User: The target is an Fe-S metabolism associated domain-containing protein from Tropheryma whipplei, and the binder is a nanobody.

Target: MTSALEKIRDDFIAIPEGERLNLLLYFSDSLPPLPDHASSLVNREVPECQSPLSFLLEVKENRVYIWAYAPKEAPTTRGFASIVVQGIYGETVENALGVPSDFPLTLGLTRLVSPLRLRGMSAFIARVKAML

Starting design: QVQLVESGGGLVQPRGSLRLSCAASGFKFLLTSMSWYRQAPGKEREMVSTISRILGTTNYSDSVKGRFTISRDNAKNTVYLHMNSLKPEDTAVYYCNAETYRESPWGQGTQVTVSS

This is the structural model for those sequences.
């Protein structure tokens, strides 16, 4: 588990359930841009997601650097992508591998986001971990 | 990249007032907790006030409660410290701190001097 993901989870749980989708949309707006060297990295798709999601990943000096793309027209997917990217970026390989693949289920969104979308995000995390 | 720039410090008489500002750039301000710290000569840096990300919950050190007010303007990416009833013991360099999910950068500081 990473410190950033723990803080994100705690923020979701601290607010009323009815506001959690709005917080997810703020994360959607905060998705970091792709890096200047994106063309030198292998683009990887996450087909388990119902909306387009792709990511770039590199490991340097035992630390994970990750970027994602999801279209603005898919703000839920984009919001989850933003959470995963910001939660793992710059973390050690060990800490990133310690992230449970079912982390999306811990955000208290099970009444707000379909089980299929949550499983797609779990698959995204699993694919990230498989590259480490 | 995250940058914090403090302003509004200066020389003020006891029982006077000042407003400090901290302009933030390079991150999503709503997702950032903001704090003011201060450091007097020969002393360790101490927390003055905090305002949480998302909910905007405020906290104050006992030494400033009732005299200082922290606020944030998310549209301007700016946090304020309104200081009233200033005392000589409030003399310090005041630092802005942002806590993001990844890092906790500091500003350069602004000097506040309360002369007798």
């Amino acid at each position: 588990m990473t410190s950033a993901l723990e803080k994100i989870r705690d923020d979701f749980i601290a607010i009323p359930e009815g506001e959690r989708l709005n917080l997810l949309l703020y994360f959607s707006d905060s998705l970091p841009p792709l890096p200047d060297h994106a063309s030198s990295l292998v683009n990887r798709e996450v087909p388990e997601c119902q909306s387009p999601l792709s990511f770039l990943l590199e490991v340097k000096e035992n630390r994970v650097y990750i970027w994602a793309y999801a279209p603005k027209e898919a703000p839920t997917t984009r919001g989850f992508a933003s959470i995963v990217v910001q939660g793992i970026y710059g973390e050690t390989v060990e800490n990133a591998l310690g992230v449970p693949s079912d982390f999306p289920l811990t955000l208290g969104l099970t009444r707000l986001v379909s089980p299929l979308r949550l499983r797609g995000m779990s698959a995204f995390i699993a694919r990230v971990k498989a590259m480490l | 990249q995250v940058q914090l720039v403090e302003s509004g410090g200066g020389l003020v008489q006891p029982r006077g007032s000042l407003r400090l500002s901290c302009a933030a750039s390079g991150f999503k301000f709503l997702l950032t907790s903001m704090s003011w710290y201060r450091q007097a000569p020969g002393k360790e840096r101490e927390m003055v006030s905090t305002i949480s990300r998302i909910l905007g919950t405020t906290n104050y050190s006992d030494s400033v409660k009732g005299r200082f007010t922290i606020s944030r303007d998310n549209a301007k990416n700016t946090v304020y410290l309104h200081m009233n009833s200033l005392k000589p013991e409030d003399t310090a360099v005041y630092y802005c701190n942002a806590e993001t999910y990844r890092e906790s950068p500091w500003g350069q500081g602004t000097q506040v001097t309360v002369s007798s």

How does the nanobody sit?

Advisor: It lies across a mostly helical surface. Numbering each chain sequentially, CDR1 residues K28, L30 and L31 cover the target's Y26, F27, D29 and S30. In CDR2, R53 forms a salt bridge with target D11, while I54 and L55 reach target D11, L23 and I15. In CDR3, E99 pairs with target K7, Y101 rests against target K7, I8, D11 and F27, and R102 meets target Q86, Y89 and E91. All structures and binding effects here are computed, not measured, and may be mistaken.

User: The first mutant combines L30F and S52T. Binder L30 touches target Y26, while S52 has no lasting contact. Is the association less stable?

Advisor: No, it is predicted to be more stable, and this becomes the baseline. F30 still touches Y26, T52 makes no consistent contact, and binder R102 loses its salt bridge to target E91. Pairing aromatic rings may help, but either mutation could be responsible.

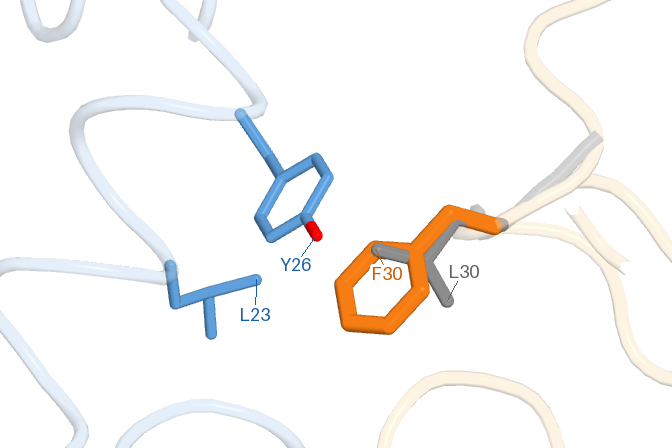
L30F near target L23 and Y26, with the old side chain gray, the new one orange and target residues blue. These views use one predicted model apiece and draw its polar contacts as dashes; the text goes by what most predictions agree on, which may be fewer bonds.

User: Binder K28 now rests on target S30. Does K28T favour or disfavour binding?

Advisor: It favours binding in the model and joins the baseline. T28 keeps the S30 contact, perhaps at less cost than holding a long, flexible lysine still.

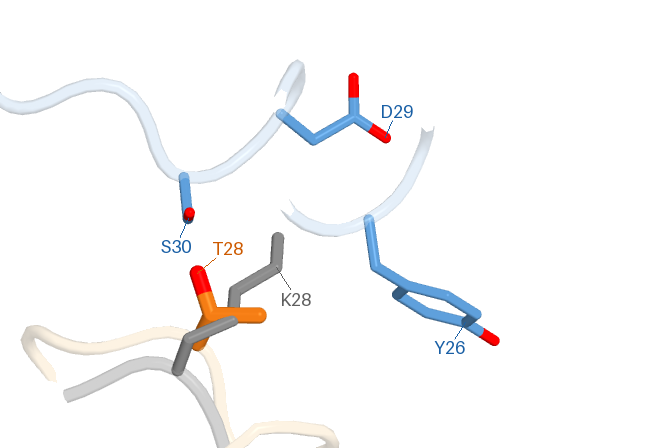
K28T beside target Y26, D29 and S30.

User: Binder R102 lies against target Q86 and Y89. Does R102D leave binding unchanged?

Advisor: No, predicted binding falls sharply, and the mutant has no reliable placement on the target. Aspartate is short and negative, so it probably cannot replace the packing of arginine's long chain.

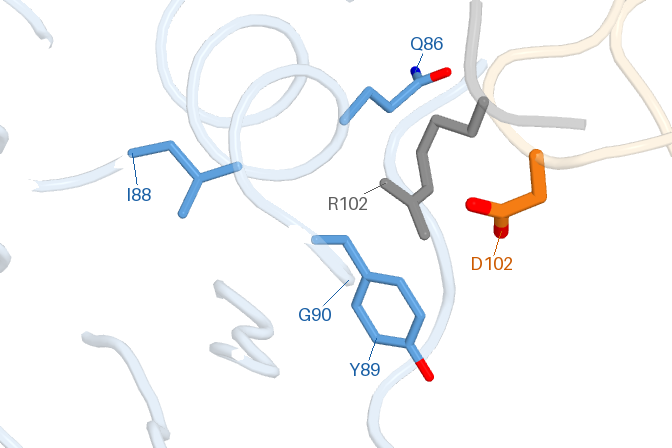
R102D, laid onto the baseline pose, near target Q86, Y89 and G90.

User: Does R102L, at that same contact with Q86 and Y89, make the association less stable?

Advisor: No, computed stability is about the same, so the baseline keeps arginine. Leucine reaches both target residues, suggesting that packing matters more here than positive charge.

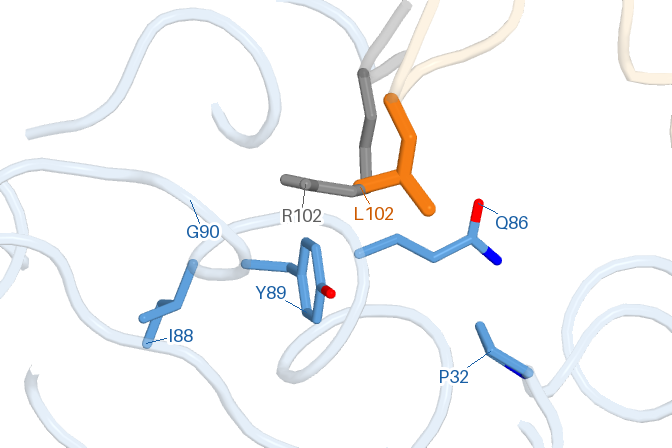
R102L among target Q86, I88 and Y89.

User: Binder Y101 packs against target K7, I8, D11 and F27, and hydrogen-bonds to D11. Is Y101L favourable or unfavourable?

Advisor: It is predicted to be strongly unfavourable. L101 touches only target I8 and Q86, and binder R102 loses Q86. Leucine lacks both the broad ring and the hydroxyl, which likely let tyrosine cover this patch while bonding to D11.

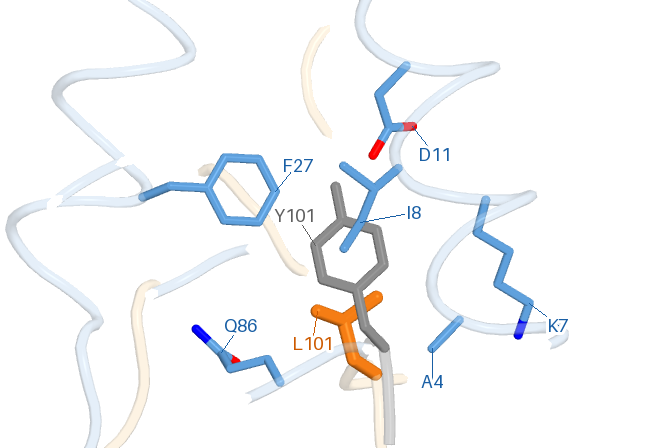
Y101L with target K7, I8, D11, F27 and Q86.

User: Binder F30 touches target Y26, and R102 touches target Q86 and Y89. Do F30D and R102L together leave binding unchanged?

Advisor: No, modelled binding drops steeply. D30 stays against Y26, but L102 shifts to target A4. Since R102L alone makes little difference, F30D is the likelier cause, perhaps because a carboxylate is a poor partner for an aromatic face.

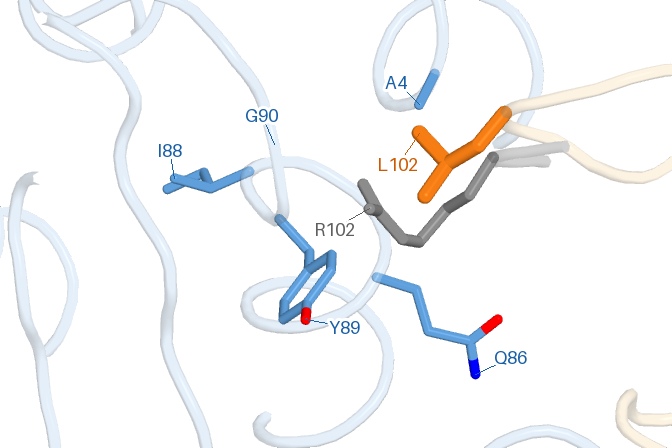
R102L in the double mutant, with target A4, Q86 and Y89.

User: Does R102E, replacing the arginine on target Q86 and Y89, make the association less stable?

Advisor: Yes, far less stable by prediction. E102 keeps Q86 but loses Y89. Both acidic replacements fare badly while leucine is tolerated, which points to negative charge, possibly because target E91 is nearby.

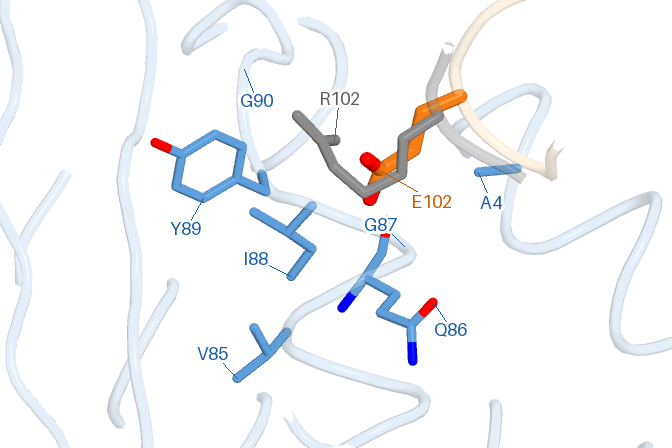
R102E near target Q86, Y89 and G90.

User: Binder L31 sits on target Y26 and F27, and Y101 spans target K7, I8, D11 and F27. Does L31F with Y101E favour or disfavour binding?

Advisor: The pair is expected to disfavour it heavily, and no trustworthy pose emerges. Glutamate would bring negative charge near D11, and phenylalanine adds bulk, but this mutant cannot separate their effects.

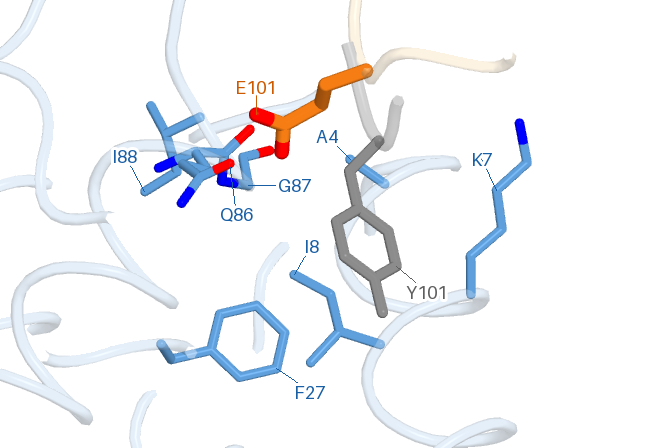
Y101E in the double mutant, laid onto the baseline pose, with target K7, I8 and F27.

User: Does R102I, again where arginine meets target Q86 and Y89, leave binding unchanged?

Advisor: No, predicted binding goes up, and I102 enters the baseline. It touches Q86 and Y89 just as leucine does, so the contacts don't explain its advantage. Branching closer to the backbone may give a better fit.

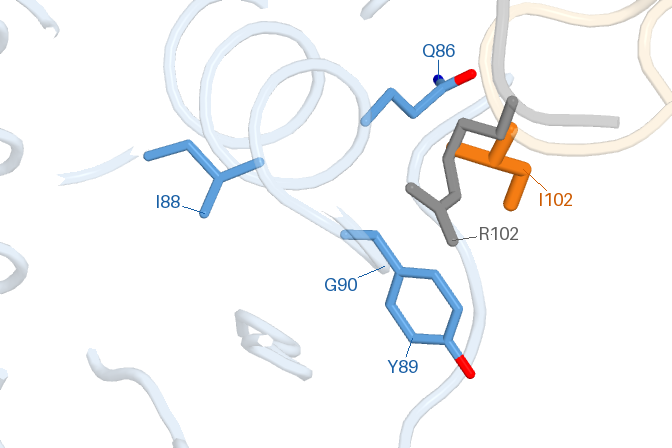
R102I beside target Q86, I88 and Y89.

User: F30L restores the binder's original leucine against target Y26. Does the association become less stable?

Advisor: Yes, computed stability declines, so F30 stays. Leucine still reaches Y26, but a flat ring probably matches it better. With T52 retained, this isolates a benefit from phenylalanine.

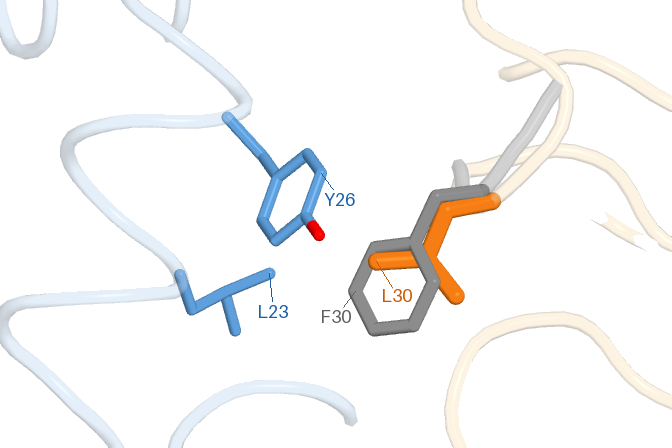
F30L near target L23 and Y26.

User: Does L31F alone, replacing the leucine on target Y26 and F27, favour or disfavour binding?

Advisor: It strongly disfavours binding in the model. F31 keeps both contacts and adds target L23, but binder T28 loses target S30 and binder I102 loses target Y89. The larger side chain may nudge the whole nanobody out of position.

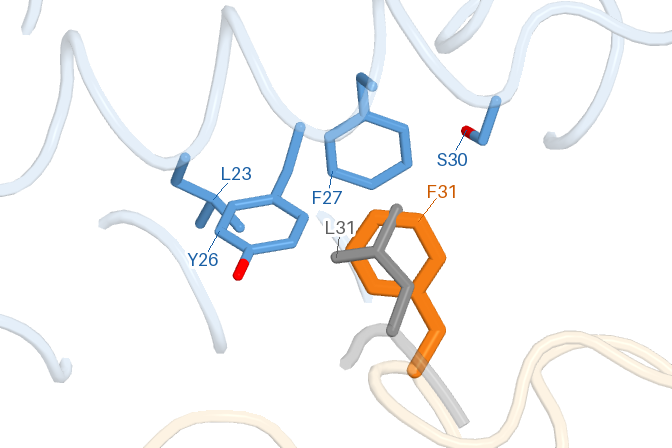
L31F among target L23, Y26, F27 and S30.

User: Binder T28 touches target S30, while Y101 packs on target K7, I8 and F27 and bonds to D11. Do T28W and Y101Q leave binding unchanged?

Advisor: No, expected binding falls a long way, with no dependable pose. Losing the tyrosine ring is a plausible cause, given Y101L, though the bulky tryptophan could contribute.

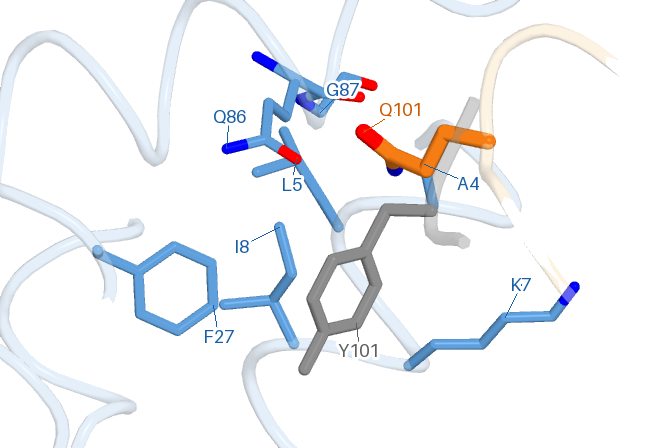
Y101Q in the double mutant, laid onto the baseline pose, near target K7, I8 and F27.

User: Does L31H, at the binder's contact with target Y26 and F27, make the association less stable?

Advisor: Yes, the predicted loss is large. H31 touches only Y26. Binder T28 moves from target S30 to Y26, F30 loses Y26, and binder I54 loses target L23. Both rings tried at 31 disturb other contacts, suggesting that this spot suits leucine's shape.

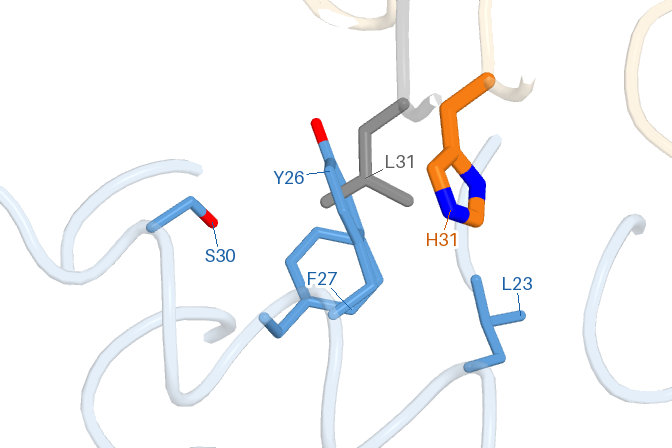
L31H with target L23, Y26, F27 and S30.

User: Would Y101P, replacing the tyrosine that meets target K7, I8, F27 and D11, favour or disfavour binding?

Advisor: It is predicted to disfavour binding greatly, and the mutant's placement is uncertain. Proline offers neither tyrosine's reach nor its hydroxyl, and may also distort CDR3.

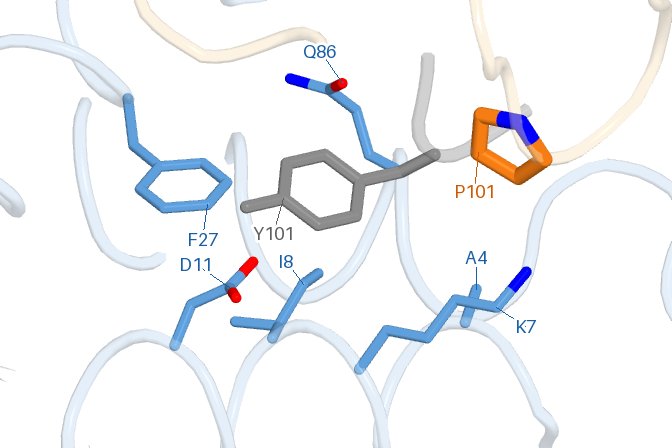
Y101P, laid onto the baseline pose, with target K7, I8, D11 and F27.

User: Binder F30 rests on target Y26, and L55 on target I15. Do F30P and L55V leave binding unchanged?

Advisor: No, modelled binding goes down. P30 still meets Y26, while V55 only grazes target A14 and I15. Both side chains shrink, so either could cost packing.

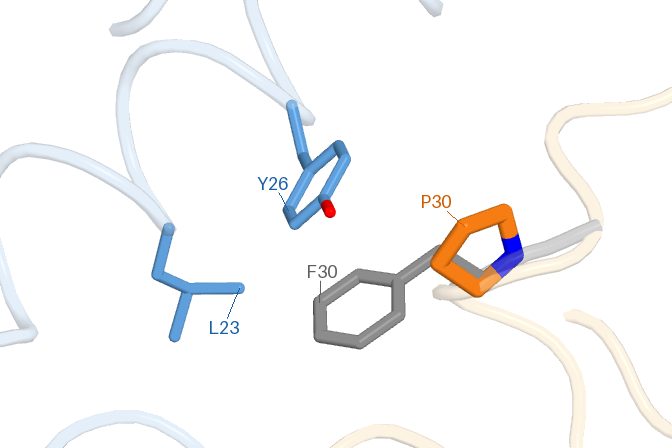
F30P in the double mutant, near target L23 and Y26.

User: Does L55Y, at that contact with target I15, make the association less stable?

Advisor: Yes, much less stable in the prediction. Y55 keeps I15 and gains a hydrogen bond to the backbone of target A14, but binder R53 no longer packs against target D11. Accommodating the ring may shift CDR2, costing more than the new bond returns.

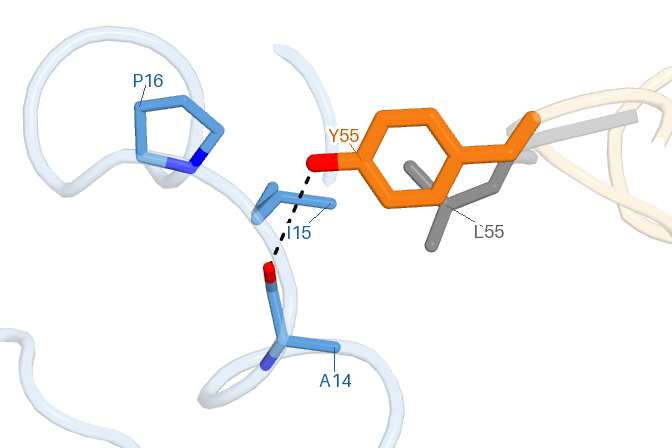
L55Y beside target A14, I15 and P16.

User: Which design is best overall, and what does this target want from a binder?

Advisor: The best carries K28T, L30F, S52T and R102I. It is predicted to bind far better than the start, with a confidently modelled interface.

Final design: QVQLVESGGGLVQPRGSLRLSCAASGFTFFLTSMSWYRQAPGKEREMVSTITRILGTTNYSDSVKGRFTISRDNAKNTVYLHMNSLKPEDTAVYYCNAETYIESPWGQGTQVTVSS

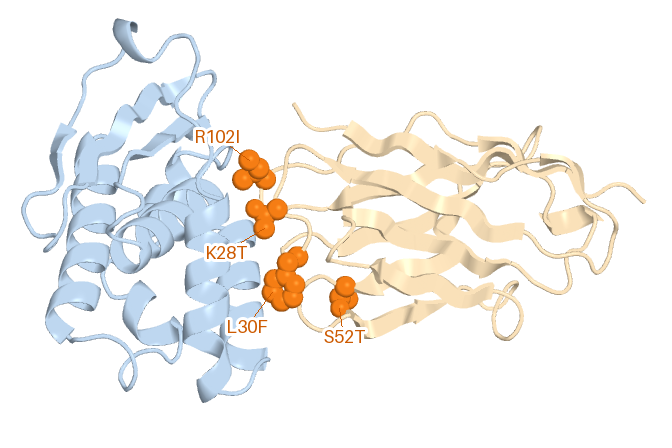
The whole final complex, with the target pale blue, the binder pale orange and side chains that differ from the start as orange spheres.

The predictions favour tyrosine at binder position 101, covering target K7, I8 and F27 and hydrogen-bonding to D11. In CDR1 they favour phenylalanine at 30 against target Y26, leucine at 31 against target Y26 and F27, and threonine over lysine at 28 beside target S30. They prefer leucine at 55 on target I15, and isoleucine at 102 on target Q86 and Y89.

The best design also keeps salt bridges from binder R53 to target D11 and binder E99 to target K7, plus binder I54 against target D11 and L23. These positions are never varied, and T52 is never tested alone, so their individual value is unknown.

The predictions argue against replacing Y101, against acidic residues at 102 and probably 30, and against aromatic rings at 31 or tyrosine at 55. On this surface they favour side chains that fit without disturbing their neighbours, even over those that add a new contact.